Interviewer: What surface of the target does this minibinder cover?

The target is an EGF-like domain-containing protein from Astrocoeniina: MTGLQFSVIRVIFILTQLSKVTTTNCGRESSIHGMMLRGHTFKTLEAKSLSECVQECNEDDKCQSLNLVPLKDICELNKRTKEARPEDFVTNKECLYVRRWKKRVPLGSIPELPAESCAEIKRSEGAAMRSGGFWIQSSVNSGKASLVNCDVGESNDIDECKSRSLHGCHSDAVCHNTVGSYKCTCKEGFFGNGKTSCSPVGCVGYKWFTEADRRRSFPANEIKCDRLKERSWYRFSEESGTKMATTCVPPYRCNTHAPSWLNGLHPEEHEGIVTRQVCFHWSNHCCHFTTIIRVRNCGSFYTYELGPINLCHIRYCGE

The starting binder is: NGDLLTFQVPKDSSDEELKAEIRAFLTLQGISEEMIEKYLRENEIYEEGEYKKMRITFGEDDQ

The two are predicted to dock like this:
């Protein structure tokens, strides 16, 4: 008789015990079929039975719960319970979920298992939570856990945004308090996830103007057009100049009839995205027709948000 | 999803002077006389600062 056959027998016995839900709350946890806790797995291993997965969880002080995928023999050990993170407790018909029963380390009681907030500890531990010191981890301190006093008599909704040490927003993001947590959104003029990235709009992913005949000094030998299909951010290459022309351009330059120029100063970097008028030199008038664009100083270069113009005899000029 | 151009002449110019300049430019684009007159009819002439102006949005019909 192999050790595997013993394990199967023990698993059947444990599953029978785990499936019994009693009114006495005698400290047995039942499996929850068709559910999983997502996003909190710290260890994934192979387990051919629920008993094996439970045993692995019981041997790791950080383990709070587990997900088992029986048909694939996948055991995932979680550092949270469904009570701590109800928003992450989701349906998955292939899974079952078990909260750790035996000698579970309370959330935030050791530095290796820090909570995100006092409110999370309250959700995780419920009536068992007492006021005192708990380990809280903030991404502002490079993920270093610190001991924070939590009071069970206070509101469960801690405003993490009031302390940089309690939230992990990107430096170019704004923190927003939510029920039981926080949310990061990039500041105006930036895009990204708000936590690990906020990139300045227009300063990444722009399109290039690369043609040397786009320079204000280039006498026209033909009439070219800017047939831009959609609104996008553009940068002039050194061959096209380093920026949009800053003063009236004579006609028949930039390989076009009516060359463009920026009527206004290029912005300083701290001004962010600004609105500017572009003039076109036509009919002996430096500013005979105009359009409105947005401009950004990206530190070492400028970018321009240009919309579609499906007309000929006009072109954006560089210098 | 066309882009917006503003045409302008000195504010003491006649409405017909502004329209003539716009006709000349749009004719150069190859836009039909019927469409040019539609643009001129559907857009208002207004004054702003030292200029008499007409704002025209050019779109997919010009492609």
């Amino acid at each position: 008789m192999t050790g595997l056959q013993f394990s199967v027998i023990r698993v059947i016995f444990i599953l029978t015990q785990l499936s019994k839900v009693t009114t006495t709350n005698c400290g047995r946890e039942s499996s929850i079929h068709g559910m999983m806790l997502r996003g909190h797995t710290f260890k994934t291993l192979e387990a051919k039975s629920l008993s094996e997965c439970v045993q692995e969880c019981n041997e790791d002080d950080k383990c709070q719960s587990l997900n088992l995928v029986p048909l694939k023999d996948i055991c995932e050990l979680n550092k949270r319970t469904k009570e701590a993170r109800p928003e992450d407790f989701v349906t998955n018909k292939e899974c079952l979920y078990v909260r750790r029963w035996k000698k579970r380390v309370p959330l935030g009681s050791i530095p290796e298992l820090p909570a995100e907030s006092c409110a999370e500890i309250k959700r995780s531990e419920g009536a068992a939570m007492r006021s005192g010191g708990f380990w809280i981890q903030s991404s502002v301190n490079s993920g270093k856990a610190s001991l924070v006093n939590c009071d069970v008599g206070e509101s469960n909704d801690i405003d993490e945004c009031k302390s940089r040490s309690l939230h992990g927003c990107h430096s170019d993001a704004v923190c927003h308090n939510t029920v039981g947590s926080y949310k990061c959104t990039c500041k105006e003029g930036f895009f990204g996830n708000g936590k690990t990235s906020c990139s300045p709009v227009g300063c990444v992913g722009y399109k290039w103007f690369t043609e040397a005949d786009r320079r204000r000094s280039f006498p026209a030998n033909e009439i070219k057009c800017d047939r831009l299909k959609e609104r996008s951010w553009y940068r002039f290459s050194e061959e096209s100049g380093t920026k949009m022309a800053t003063t009236c351009v004579p006609p028949y330059r930039c390989n076009t009839h009516a060359p463009s120029w920026l009527n206004g100063l290029h912005p300083e970097e701290h001004e962010g995205i600004v609105t500017r008028q572009v003039c076109f030199h036509w009919s002996n008038h430096c500013c005979h027709f105009t359009t409105i664009i947005r401009v950004r100083n990206c530190g070492s270069f400028y970018t321009y948000e240009l919309g579609p113009i499906n007309l000929c005899h006009i072109r954006y000029c560089g210098e | 999803n066309g882009d917006l151009l503003t045409f302008q002449v000195p504010k003491d110019s006649s409405d017909e002077e502004l329209k003539a300049e716009i006709r000349a430019f749009l004719t150069l684009q190859g836009i039909s006389e019927e469409m040019i007159e539609k643009y001129l009819r559907e857009n208002e002439i207004y004054e702003e600062g030292e200029y008499k102006k007409m704002r025209i949005t050019f779109g997919e019909d010009d492609q």

Designer: It covers a strand, H288 to T291, and nearby loops carrying W282 and G307 to I314. Residues numbered above 200 are the target's; the rest are the binder's. All structures and outcomes here are computed, not measured.

Interviewer: What verdict would you give the first step, Q to K at position 8?

Designer: Unfavourable; predicted binding goes down. Q8, on the binder's first strand, hydrogen-bonds to the backbone of C287. Lysine keeps the backbone pairing with H288 but merely rests against C287, so the missing bond may be the cost.

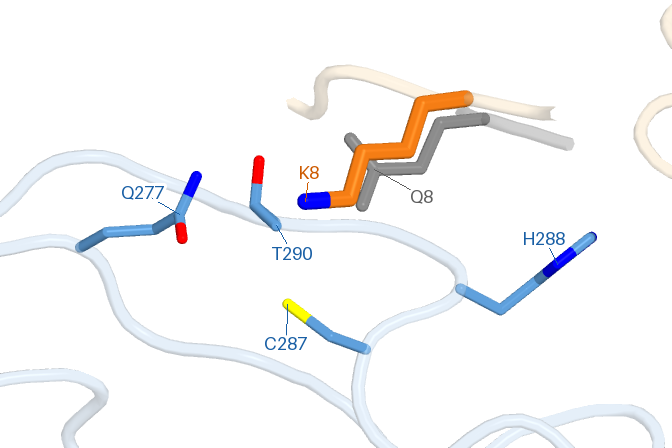
Q to K at position 8, old side chain gray and new orange, with target residues Q277, C287, H288 and T290 in blue. Dashes in these pictures mark polar contacts in a single prediction; some don't hold up in repeat predictions, and the text doesn't count them.

Interviewer: Rate Q to T at the same position.

Designer: Harmful, most likely. Threonine also pairs with H288 but seems too short to reach C287. The salt bridge from the binder's D3 to R231 disappears too.

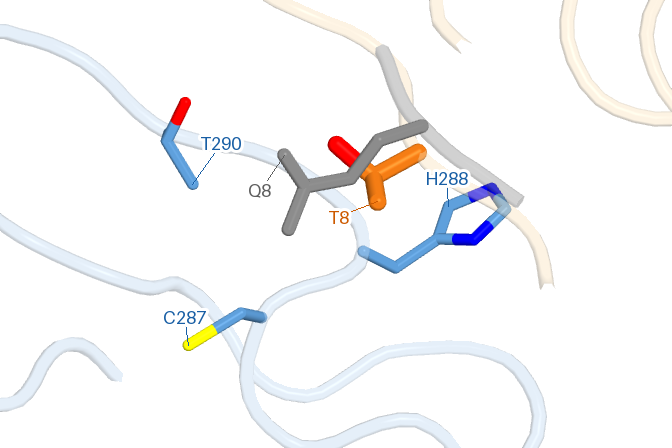
Q to T at position 8, with target C287, H288 and T290.

Interviewer: Say what F to K at position 7 does to the interaction.

Designer: It loosens the predicted interaction greatly. F7 lies against F289 from the binder's strand, and a charged side chain plausibly suits that aromatic surface poorly. This variant cannot be placed reliably, so its contacts are unknown.

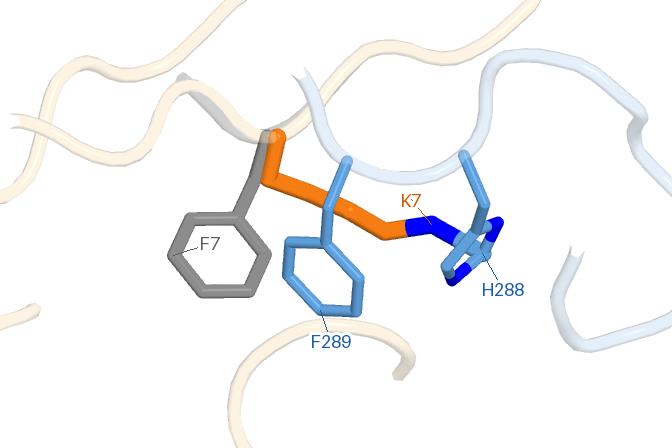
F to K at position 7, with target H288 and F289.

Interviewer: Your verdict on D to E at position 62?

Designer: Neutral; predicted binding is flat. This loop aspartate only grazes N310, and glutamate finds no lasting partner. Elsewhere, L5 gains contact with L311 and D3 loses its salt bridge. The start remains the running best.

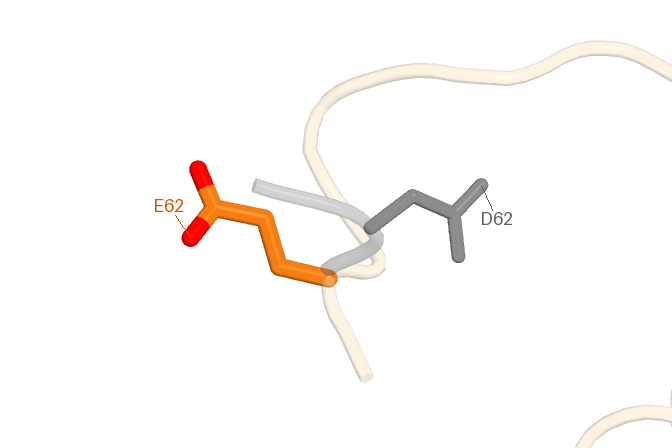
D to E at position 62, with no target residue near enough to show.

Interviewer: How do you rate Q to N at position 29?

Designer: Beneficial, most likely, and it becomes the running best. From the first helix, both amides touch L311 and C312 and hydrogen-bond to the C312 backbone. The shorter one may let the helix settle closer: L26 now meets L311, and F25 trades I314 for H313.

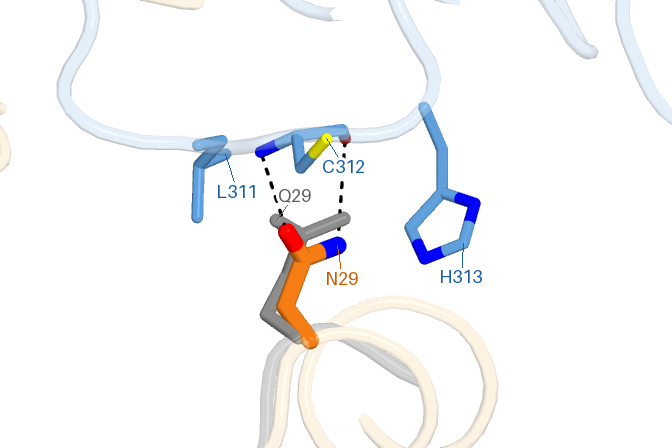
Q to N at position 29, with target L311, C312 and H313.

Interviewer: What does F to I at position 58 do?

Designer: It tightens the modelled interaction and is carried forward. This loop residue keeps its backbone hydrogen bond to N310 and its contact with L311, and now nestles against N310 too. A compact, branched side chain may fit better, although D3, L5 and Q8 each lose some packing.

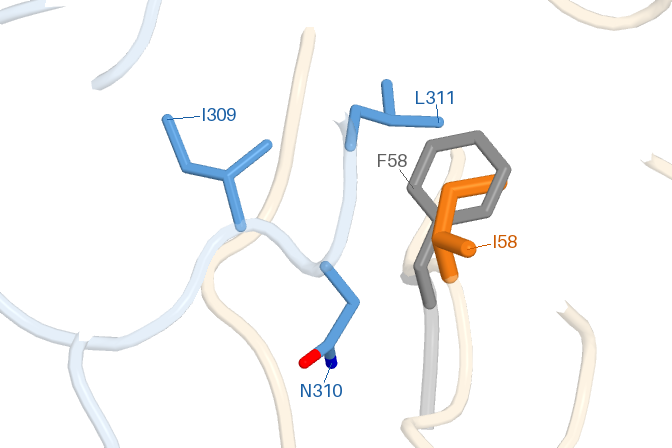
F to I at position 58, with target I309, N310 and L311.

Interviewer: What is the verdict on L to G at position 26?

Designer: Very unfavourable; predicted binding falls far below the running best. Glycine has no side chain to cover L311 as leucine does, and it may destabilise the helix. D3 also lets go of R231 and G307.

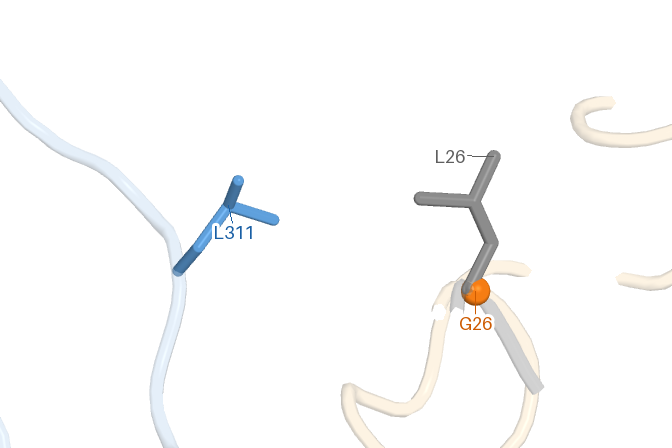
L to G at position 26, with target L311.

Interviewer: Rate E to A at position 60.

Designer: Neutral, most likely, so it is not kept. Either residue only brushes N310 from a loop, suggesting the charge contributes little.

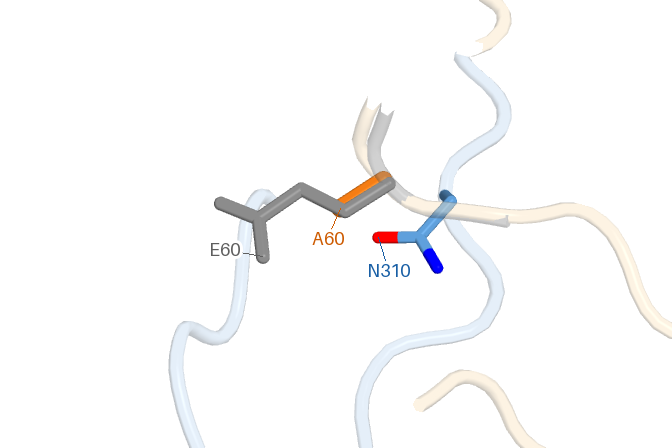
E to A at position 60, with target N310.

Interviewer: Say what I to L at position 31 does.

Designer: Nothing notable; the predicted interaction holds, and I31 stays. Both side chains skim L311 from a loop. F25 loses contact with W282 and I314 at no evident cost.

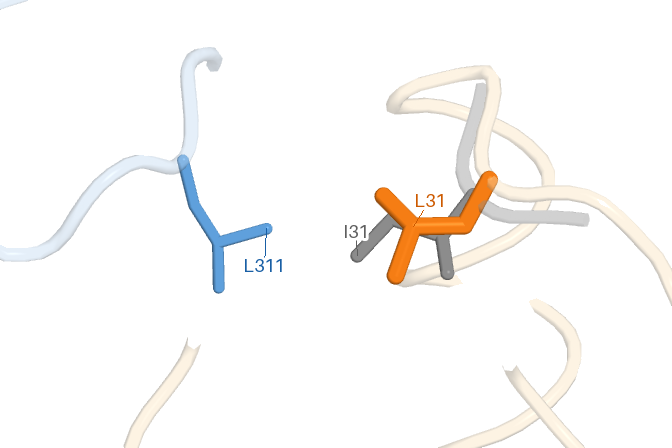
I to L at position 31, with target L311.

Interviewer: Your verdict on G to S at position 59?

Designer: Neutral; expected binding is level, and glycine stays. This loop position hardly reaches N310 either way, and the added hydroxyl finds no target partner.

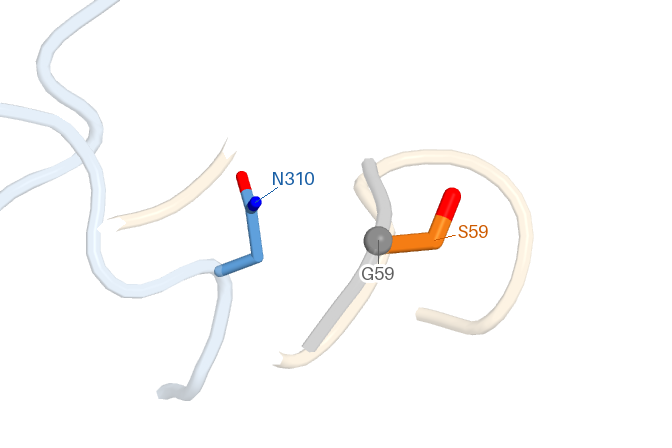
G to S at position 59, with target N310.

Interviewer: How would you rate D to P at position 3?

Designer: Harmful, by the prediction. In this loop, D3 forms the salt bridge to R231 and hydrogen-bonds to the backbones of G307 and P308. Proline, with neither a charge nor a backbone NH, only leans on G307 and P308. Losing those polar links together probably explains the drop.

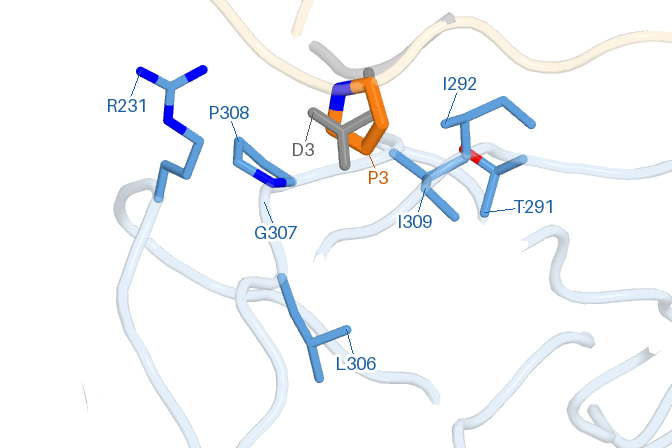
D to P at position 3, with target residues including R231, G307 and P308.

Interviewer: What do L to K at position 4 and Q to Y at position 8 do together?

Designer: They loosen the computed interaction sharply. Loop position 4 keeps its backbone bond to T291. Tyrosine still pairs with H288 and gains hydrogen bonds to Q277 and T290, but loses the one to C287, as lysine and threonine do there. That is suggestive, though neither change can be blamed alone.

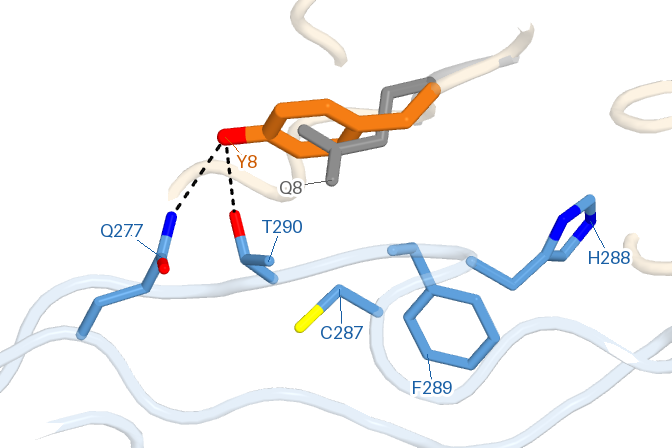
Q to Y at position 8, with target residues including Q277, C287, H288 and T290.

Interviewer: What verdict does L to Y at position 28 get?

Designer: Neutral; predicted binding is flat, so leucine stays. Leucine sits against H313 from the helix. Tyrosine adds hydrogen bonds to H257 and H313 and contact with H257 and W282, while L5 leaves F289 and F25 leaves H313. The gains and losses may cancel.

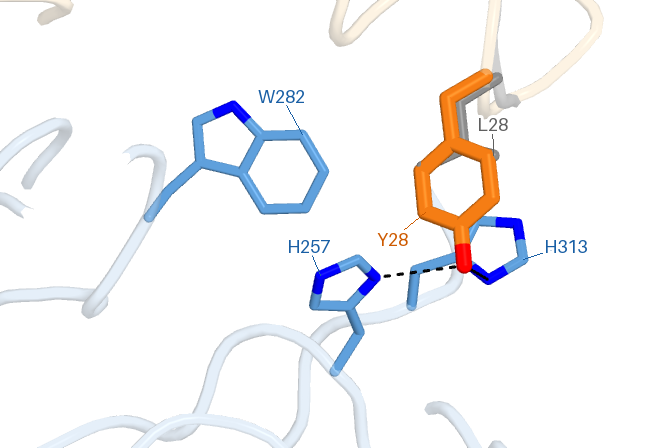
L to Y at position 28, with target H257, W282 and H313.

Interviewer: Rate L to A at position 4 together with F to Y at position 7.

Designer: Beneficial, most likely, and both join the running best. Position 4 still bonds to T291 through its backbone, and position 7 still sets a ring against F289. Elsewhere, L5 gains F280 and I314, and L28 gains W282, while F25 leaves I314 and the hydrogen bonds from E21 to S283 and L28 to H313 go. Better hydrophobic packing may be the reason, but the credit cannot be divided.

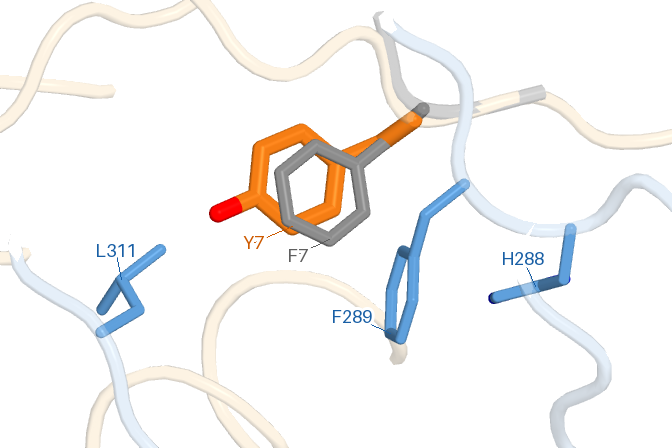
F to Y at position 7, with target H288, F289 and L311.

Interviewer: What does E to A at position 60 do on this running best?

Designer: Again nothing notable; the modelled interaction holds. Both residues remain at the fringe of N310, and glutamate stays.

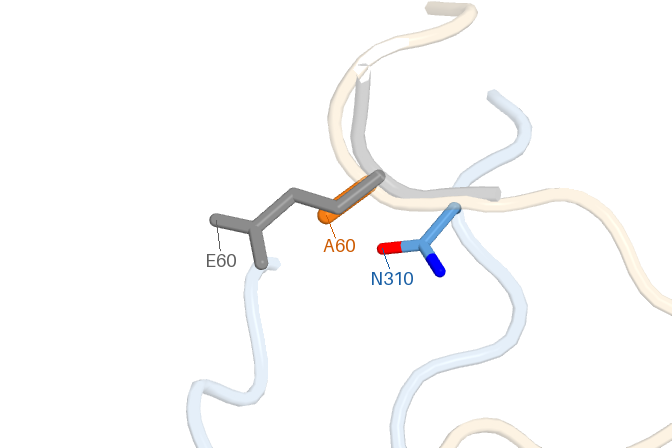
E to A at position 60, with target N310.

Interviewer: Your verdict on I to W at position 58?

Designer: Unfavourable; predicted binding goes down. Tryptophan still touches L311 but gives up both the bond and the packing with N310, and L26 comes off L311. The large ring probably crowds this spot.

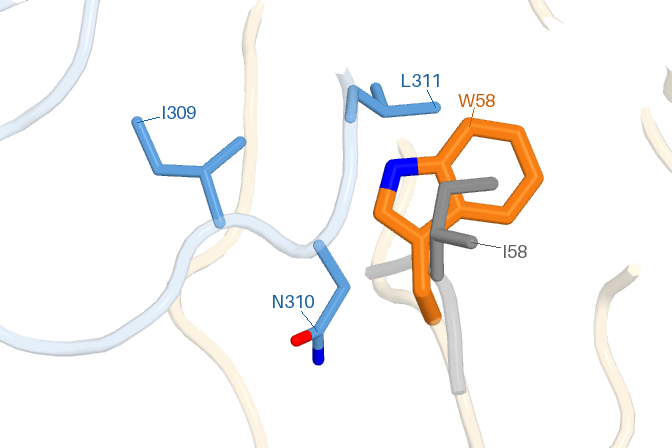
I to W at position 58, with target I309, N310 and L311.

Interviewer: Which design is best overall?

Designer: The one with L to A at position 4, F to Y at position 7, Q to N at position 29 and F to I at position 58. It is predicted to bind far better than the start, with a confidently modelled interface.

Its sequence is: NGDALTYQVPKDSSDEELKAEIRAFLTLNGISEEMIEKYLRENEIYEEGEYKKMRITIGEDDQ

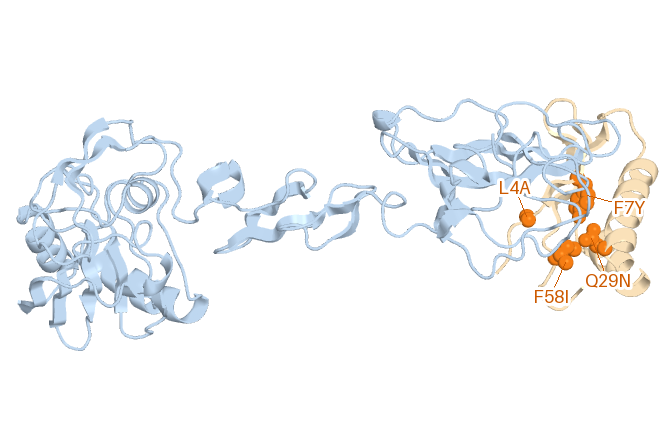
The whole complex, target pale blue and binder pale orange, with side chains that differ from the start as orange spheres.

Interviewer: What does this target want from a binder?

Designer: The predictions favour a strand that pairs with the target's T290 and H288 through binder positions 6 and 8. Along it, they favour a hydrophobic L5 among F280, F289, I309 and I314, an aromatic ring at 7 against F289, and glutamine at 8 reaching the C287 backbone. Just before it, aspartate at 3 suits R231 and the G307 backbone.

On the helix, they favour hydrophobic residues at 25, 26 and 28 covering W282, L311 and H313, and the shorter amide, asparagine, at 29 bonding to C312. At 58, isoleucine suits N310 and L311 better than either aromatic residue tried.

They disfavour proline at 3, lysine at 7, lysine or threonine at 8, glycine at 26 and tryptophan at 58. The changes tried at the rim, positions 31, 59, 60 and 62, make little predicted difference.